# Side-chain changes in a minibinder against a single-stranded DNA binding protein

The starting design is a helical minibinder of 79 residues, modelled against a single-stranded DNA binding protein, or possibly one domain of it. All structures and binding effects here are computed, not measured.

Target sequence: MEKIYENFKQREVTDEYRKAVGAPSDARFFMDDEGNDWYDLMYKLDSTGKYTVAFYPDGYVSYAATKVAGRHGCDGCSVTQVDTLPGEFKTGVYWFFNRETHSVEERERPTYEEPKRTKEDIMADLLKLQKELQAM

Starting design: SLTQYEQDLYQELFLASLQPSFDEEAFFREFPPAEAVRIFQFFRDVIRNPRDFGVSEEIAARGKVRTGELIAELMRRLQ

Predicted structure:
């Protein structure tokens, strides 16, 4: 199974490190729990030809692609690679990474359960929004 | 508060709503009125603070007009 790079976050780095990698003074760095630098890792991941998957702690997949070089760092995500996806990644897919199978699974998009709200309550909220927008 | 899935989806809907190809009938079919209110509340937050969402002032201004139209249409449908 492919390595899971856990919990990328924006992290502070030394001026020595910035100079060593040739980074501008204002560059942001994203590193996993082991200190793997996202901007180094992305090229390694792209070289494999596999799908790189970024996912949140609950497993929700933020994105999946075979090319991730040039993407912004994954703040709050773990990253791994998989050989297959349930389909084409596009906005609105509802995919989760399953750590037990090391695979991406499609789930049924959740049906929003309407809270116990009357038509009158909904209309009042819409009127409030309309007034707020007009006042901007 | 919104889940990560909802935030991703609602931001996509904001941008999609600005396109001439936006399918209003599909939108109102997919999202019941209570959820549509949540979506319009998210749109308002983007319009109010576009920099927080990576959205330009120009796109926010277009979004204001478009969101107002969608709110009015939902109100019409509920009457």
């Amino acid at each position: 199974m492919e390595k899971i790079y856990e919990n990328f976050k924006q992290r502070e780095v030394t001026d020595e490190y910035r100079k060593a990698v040739g980074a501008p003074s204002d560059a942001r760095f994203f590193m996993d729990d082991e200190g793997n630098d996202w901007y180094d890792l992305m090229y390694k991941l792209d070289s494999t030809g596999k799908y790189t998957v970024a996912f949140y702690p609950d497993g929700y997949v933020s994105y999946a692609a075979t090319k991730v070089a040039g993407r912004h760092g994954c703040d709050g995500c773990s990253v791994t690679q998989v050989d297959t996806l349930p389909g084409e990644f596009k906005t609105g897919v509802y995919w989760f990474f399953n750590r037990e199978t090391h695979s991406v699974e499609e789930r049924e998009r959740p049906t929003y359960e309407e809270p116990k709200r009357t038509k009158e309550d909904i209309m009042a909220d819409l009127l409030k929004l309309q007034k707020e927008l007009q006042a901007m | 508060s919104l889940t990560q899935y909802e935030q991703d989806l609602y931001q996509e809907l904001f941008l999609a709503s600005l396109q001439p190809s936006f399918d209003e009938e599909a939108f109102f079919r997919e999202f019941p009125p209570a959820e549509a209110v949540r979506i319009f509340q998210f749109f308002r937050d983007v319009i109010r603070n576009p920099r927080d969402f990576g959205v330009s002032e120009e796109i926010a201004a277009r979004g204001k007009v478009r969101t107002g139209e969608l709110i009015a249409e939902l109100m019409r449908r509920l009457q």

Binder helices 3 and 4 lie along the target's C-terminal helix, where Val37, Phe40, Ile71, Leu74 and Met75 gather around target Leu126. Binder Arg44 forms a salt bridge with target Glu132, and the start of helix 3 meets a target loop at Tyr112. From helix 1, Gln4 and Asp8 hydrogen-bond to target Tyr56 and Tyr60, respectively, while Tyr5 rests against target Tyr60, Tyr94, Arg109 and Pro110.

Changes are always to the binder. Each design is built on the current lead, initially the starting design, and compared with it.

## 1. A72L

Ala72, in helix 4, only grazes target Gln130. Against the current lead, A72L is predicted to be equivalent and is not kept. Leucine also just brushes Gln130, so its added bulk apparently finds little to cover. Elsewhere, binder Tyr5 gains a hydrogen bond to target Arg109, with no evident benefit.

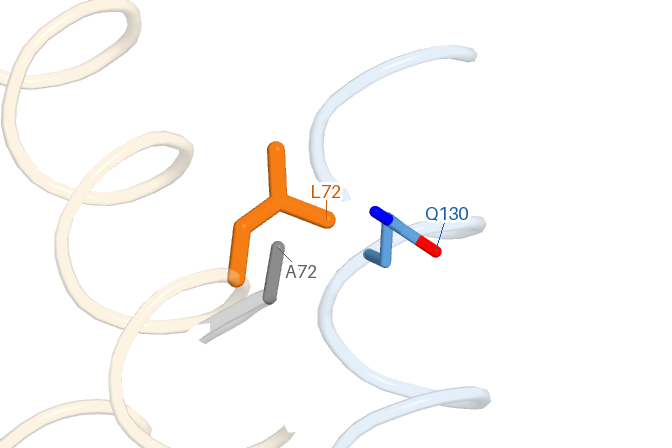
A72L near target Gln130, with the old side chain gray, the new one orange and target residues blue. Throughout, dashed lines are the polar contacts of just the one model drawn; the description keeps to bonds found in a majority of the models.

## 2. F43Q

Phe43, in helix 3, has no lasting contact with the target. The F43Q variant is expected to bind about equally well, and the lead stands. Glutamine makes no steady contact either, which may explain why a polar group can replace the aromatic ring.

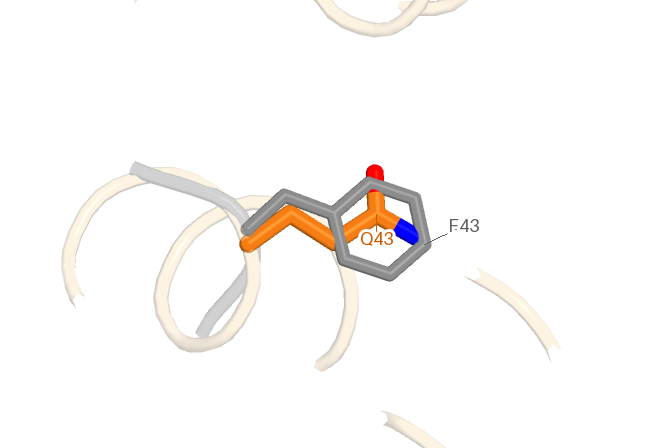
F43Q, with no target residue near enough to draw.

## 3. R48Q

Arg48, in helix 3, lies against target Met136. For R48Q, the prediction is no real change in binding, so it is set aside. Glutamine preserves the contact, suggesting that it does not depend on a positive charge. The bond from binder Tyr5 to target Arg109 appears here too.

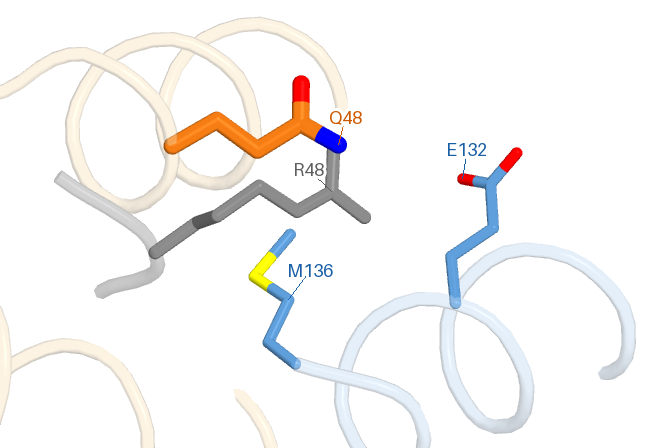
R48Q beside target Glu132 and Met136.

## 4. E30L/I71V/L78E

Glu30, in helix 2, has no steady partner. In helix 4, Ile71 touches target Leu126 and Leu129, while Leu78 rests on target Met123 and makes a backbone hydrogen bond to Lys119. This mutant is classed as affinity-reducing in the model and is dropped.

Leu30 reaches target Gly92 and Val71 keeps both leucine contacts, but Glu78 only skims Lys119, Ile122 and Met123. Binder Ala34, Phe40 and Arg44 lose target Glu114, Leu126 and Leu133, respectively. A carboxylate at 78 and a smaller residue at 71 could loosen the nonpolar packing, though no change is isolated.

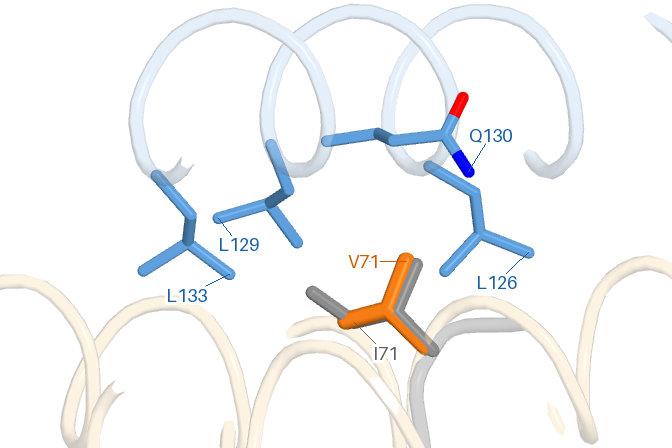
I71V near target Leu126, Leu129, Gln130 and Leu133, with the old binder laid onto the new pose.

## 5. E30N

Glu30 lacks a stable target contact in the current lead. Computed binding is equivalent with E30N, which is not adopted. Asparagine finds no partner either, so the charge seems to contribute little in this background.

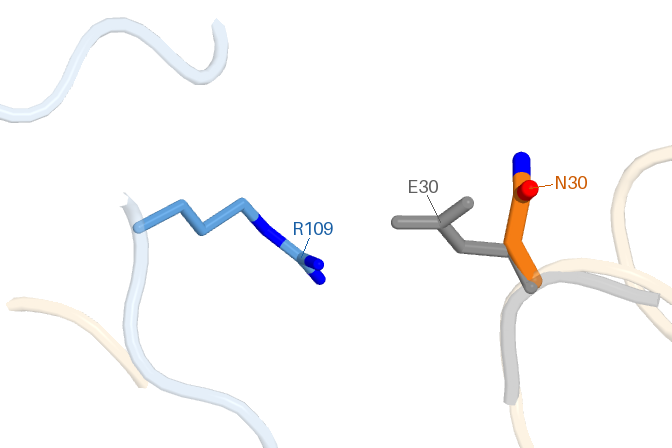
E30N near target Arg109.

## 6. T67S

Thr67, in helix 4, sits against target Leu133. The T67S variant is predicted to bind about as well as the lead and is not retained. Lacking threonine's methyl group, serine hardly reaches Leu133, and binder Ala34 also loses target Glu114. Neither contact appears essential.

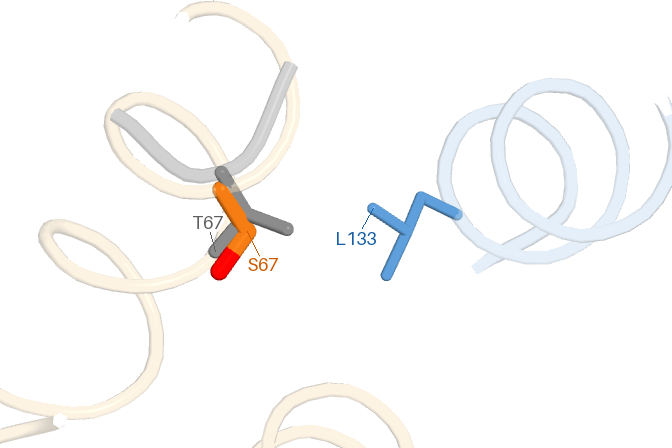
T67S beside target Leu133.

## 7. Y5K/A34V/Q79R

Tyr5 lies among target Tyr60, Tyr94, Arg109 and Pro110. Ala34, in helix 3, touches target Glu114, and the terminal Gln79 grazes target Lys119 and Met123. The combination is expected to worsen binding and is discarded.

Lys5 gains a salt bridge with target Asp58 and a backbone hydrogen bond with Tyr60, but retains only Tyr60 from the old packing. Val34 adds target Arg117 and Ile122, while Arg79 just brushes Met123. Binder Asp8 switches from Tyr60 to Tyr56, Gln4 loses Tyr60, and target Thr91 meets binder Glu30 instead of Glu12. Losing the ring may unsettle helix 1, but the other changes could share responsibility.

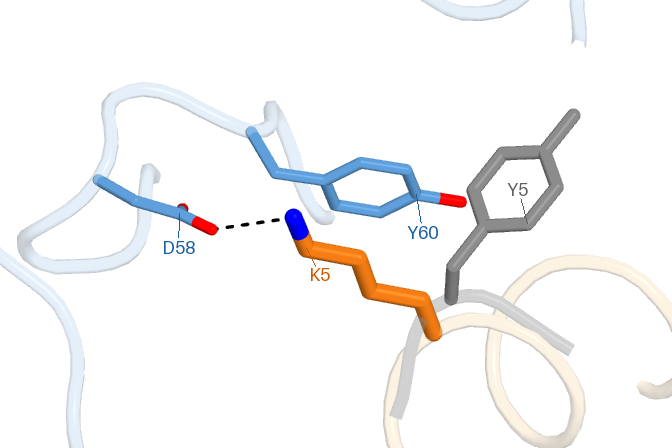
Y5K near target Asp58 and Tyr60, with the old binder laid onto the new pose.

## 8. K64F

Lys64, in helix 4, touches target Met136 and hydrogen-bonds to the backbone of Leu133 and Met136. The prediction classes K64F as affinity-neutral, leaving the lead in place. Phenylalanine cannot make those bonds and settles on Leu133, while binder Arg44 loses Met136 and Thr67 loses Leu133. The new nonpolar contact may offset these losses.

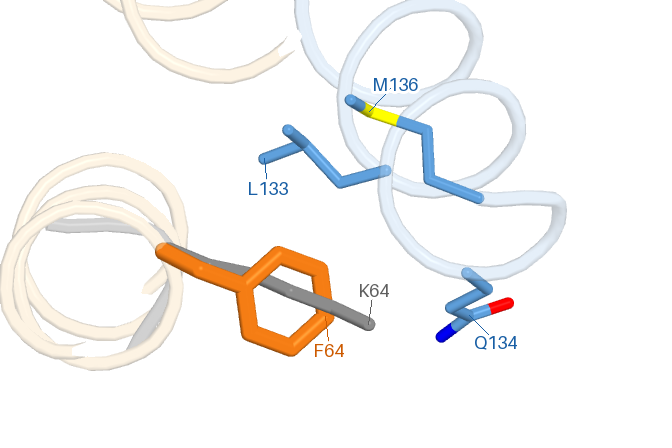
K64F beside target Leu133, Gln134 and Met136.

## 9. E35W

Glu35, early in helix 3, rests against target Tyr112. Relative to the current lead, E35W is predicted to bind more strongly, and it becomes the lead. Tryptophan covers both Thr111 and Tyr112. Its broad ring probably suits this loop, and losing a negative charge near target Glu113 and Glu114 may help. Binder Tyr5 also bonds to target Arg109, although that brought no gain in designs 1 and 3.

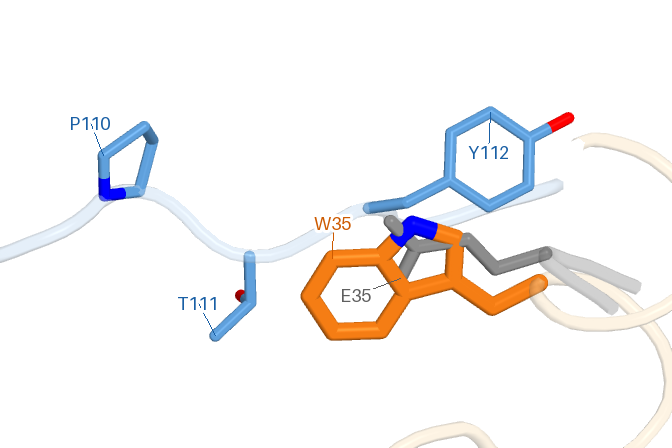
E35W beside target Pro110, Thr111 and Tyr112.

## 10. R38Y

Arg38, a helical turn beyond Trp35, also lies against target Tyr112. The R38Y variant is predicted to bind worse, so arginine stays. Tyrosine meets target Pro115 instead, while binder Trp35 loses Thr111 and Tyr5 loses Pro110. Arginine's flexible, positive side chain may fit beside Tyr112 and its acidic neighbours better than a rigid ring does.

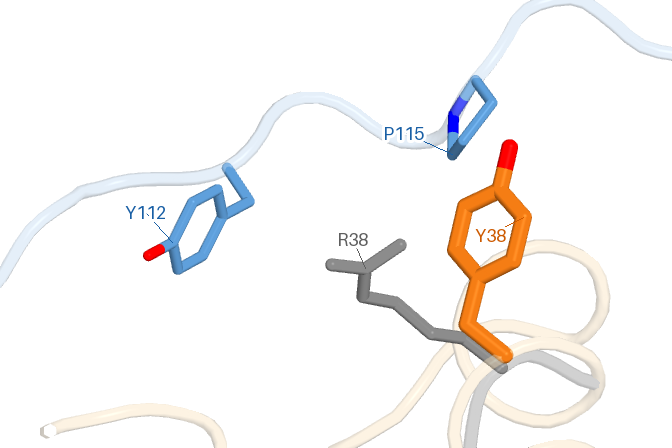
R38Y near target Tyr112 and Pro115.

## 11. W35I

Trp35 spans target Thr111 and Tyr112. For W35I, the prediction is weaker binding, and the change is not kept. Isoleucine touches Tyr112 and Pro115 but misses Thr111. Binder Arg38 loses Tyr112, Leu78 loses target Ile122, and the Tyr5 bond to target Arg109 disappears. Hydrophobicity alone seems insufficient without the ring's reach.

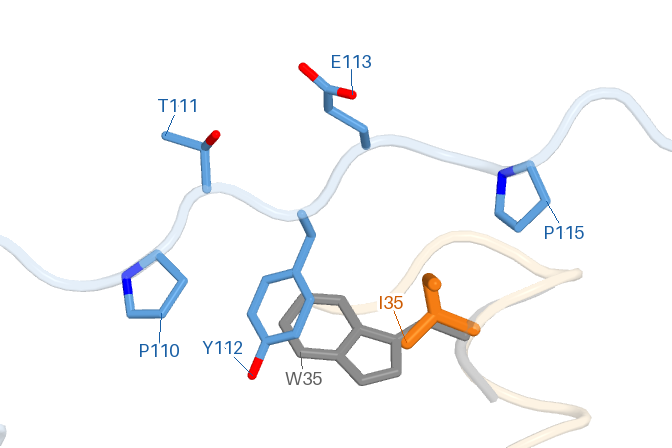
W35I beside the target loop containing Thr111, Tyr112 and Pro115.

## 12. E12A

Glu12, in helix 1, touches target Thr91. E12A is classed as affinity-enhancing by prediction and becomes the current lead. Alanine keeps the same contact, so the contacts do not explain the gain. It may spare a carboxylate the cost of partial burial, or favor the helix.

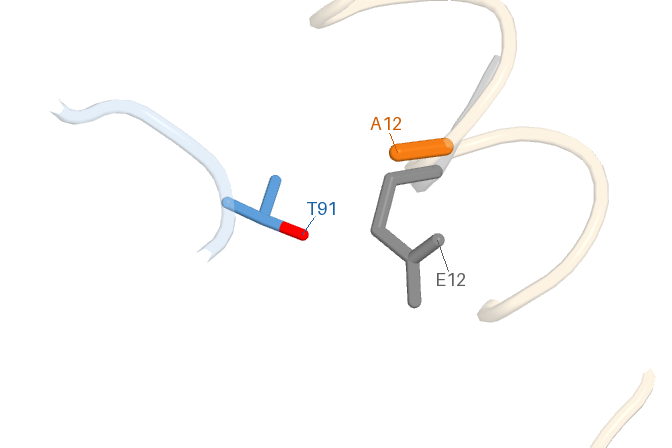
E12A beside target Thr91.

## 13. Q7R/Q11G/Q79S

Gln7 and Gln11, in helix 1, make no steady target contacts, and Gln79 lightly touches target Lys119 and Met123. Predicted binding is stronger than the lead's, and all three changes are carried forward. Arg7 and Gly11 remain without steady partners, while Ser79 grazes only Lys119. These contacts offer no explanation, and no single change can be credited.

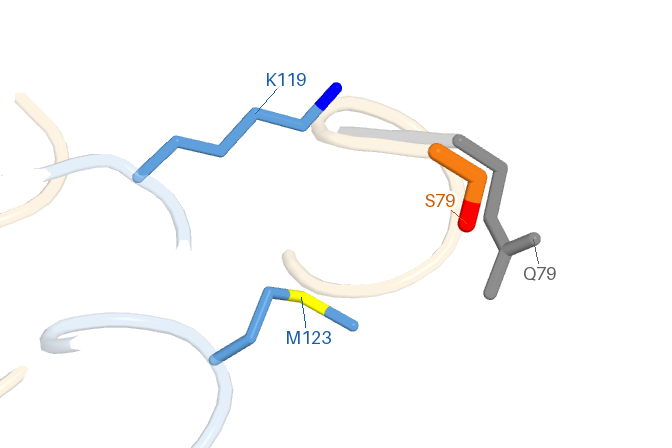
Q79S near target Lys119 and Met123.

## 14. R38E

Arg38 still rests on target Tyr112. The R38E variant is expected to bind far worse and is dropped. Glutamate scarcely reaches Tyr112. Binder Tyr5 loses hydrogen bonds to target Arg109 and the Gly92 backbone, and a salt bridge that the lead now has between binder Glu30 and Arg109 breaks. Binder Ala34 gains target Glu114, but Arg51 approaches the like-charged target Arg28.

As with tyrosine, losing arginine's hold on Tyr112 seems to disturb other contacts. Repulsion from the acidic loop could account for the larger penalty.

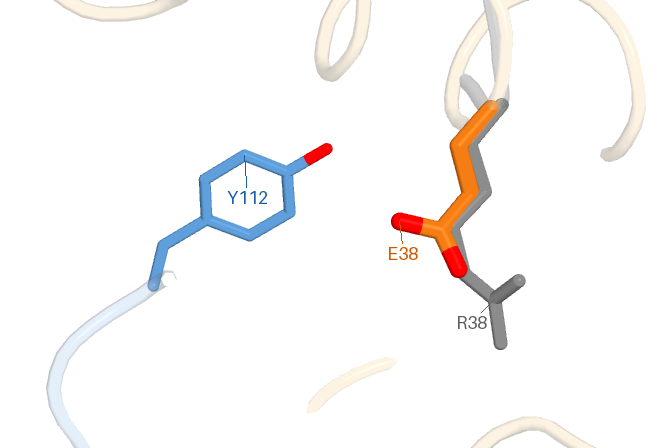
R38E beside target Tyr112.

## 15. K64F/G68M/L78D

In helix 4, Lys64 bonds to the backbone of target Met136, and Gly68 grazes Leu133. Leu78 lies on target Ile122 and Met123, with a backbone hydrogen bond to Lys119. Together, the changes are predicted to make binding far worse, and none is kept.

The binder shifts on the target. Phe64 meets Leu133, Met68 meets Leu126, and Asp78 ends up near the like-charged target Glu114. Binder Glu30, Pro33 and Trp35 lose target Arg109, Ile122 and Thr111, respectively. K64F alone was neutral in an earlier background, which points toward crowding at 68, the acid at 78, or both.

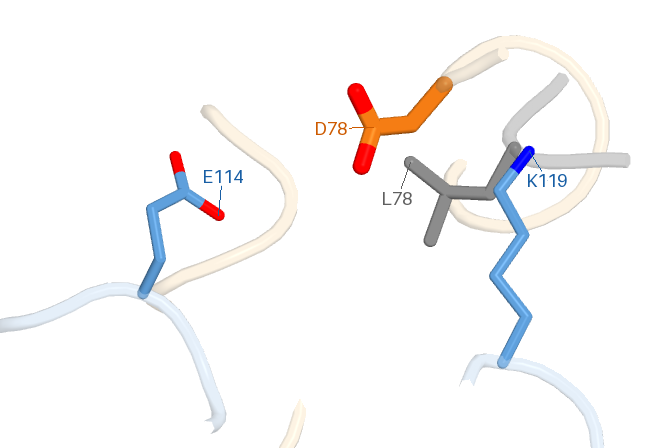
L78D near target Glu114 and Lys119, with the old binder laid onto the new pose.

## 16. K64R

Lys64 hydrogen-bonds to the backbone of target Met136. K64R is computed to be affinity-neutral and is not adopted. Arginine bonds to the backbone of Leu133, Gln134 and Met136 and lies against Leu133 and Met136. Given the similar result with phenylalanine, bonds at this presumably exposed helix end seem to add little.

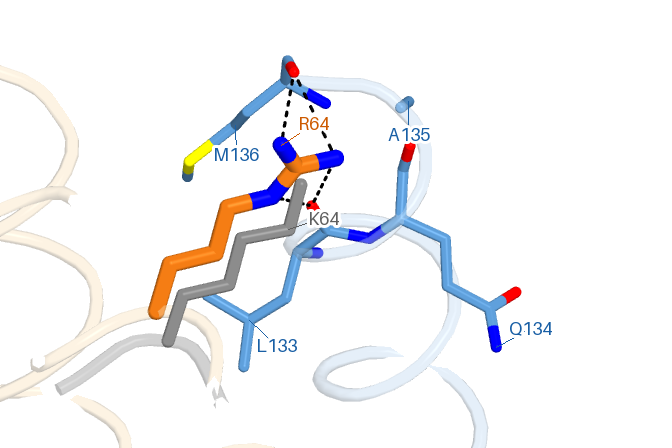
K64R beside target residues Leu133 through Met136.

## 17. W35V

Trp35 covers target Thr111 and Tyr112 in the current lead. By comparison, W35V is predicted to bind far more weakly, so tryptophan stays. Valine touches only Tyr112, and target Arg109 loses its bonds with binder Tyr5 and Glu30. Like isoleucine, this branched side chain seems too short to span the loop.

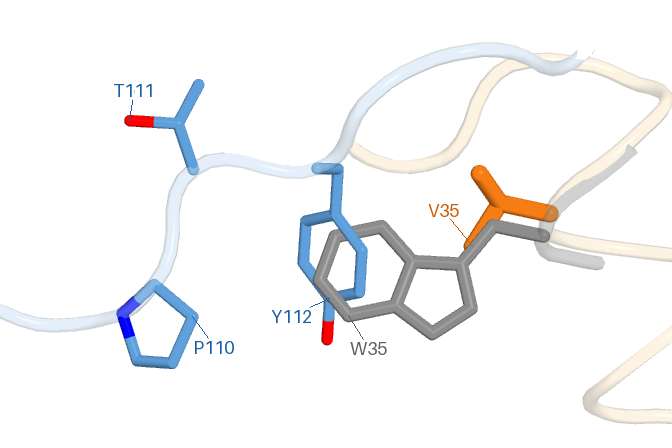
W35V beside target Pro110, Thr111 and Tyr112.

## What the predictions favor

The best overall is design 13, carrying Q7R/Q11G/E12A/E35W/Q79S. It is predicted to bind far better than the starting design, with a confidently modelled interface.

Final sequence: SLTQYERDLYGALFLASLQPSFDEEAFFREFPPAWAVRIFQFFRDVIRNPRDFGVSEEIAARGKVRTGELIAELMRRLS

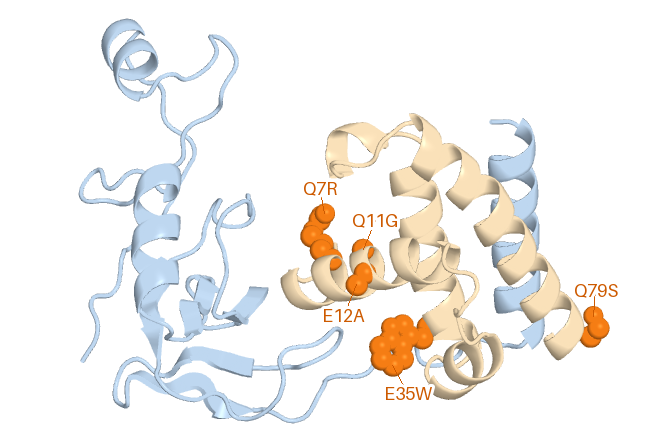
The final complex, with the target pale blue, the binder pale orange and side chains that differ from the start as orange spheres.

The clearest preferences lie at the target's Thr111 and Tyr112 loop, where the predictions favor a broad tryptophan ring at binder position 35 and arginine at 38. Alanine is preferred to glutamate at 12, against target Thr91. Tyr5 appears to anchor helix 1, with Gln4 and Asp8 hydrogen-bonding nearby, though it was only replaced alongside other changes.

Along the target's C-terminal helix, the lead retains nonpolar Pro33, Val37, Phe40, Ile71, Leu74, Met75 and Leu78, plus the Arg44 salt bridge to target Glu132. Support for these comes from their modelled contacts, as none was changed alone. Positions 43, 48, 64, 67 and 72 tolerate the substitutions tried without gain.

The predictions argue against isoleucine or valine at 35 and tyrosine or glutamate at 38. Less certainly, they also disfavor an acid at 78, methionine at 68 and lysine in place of the ring at 5.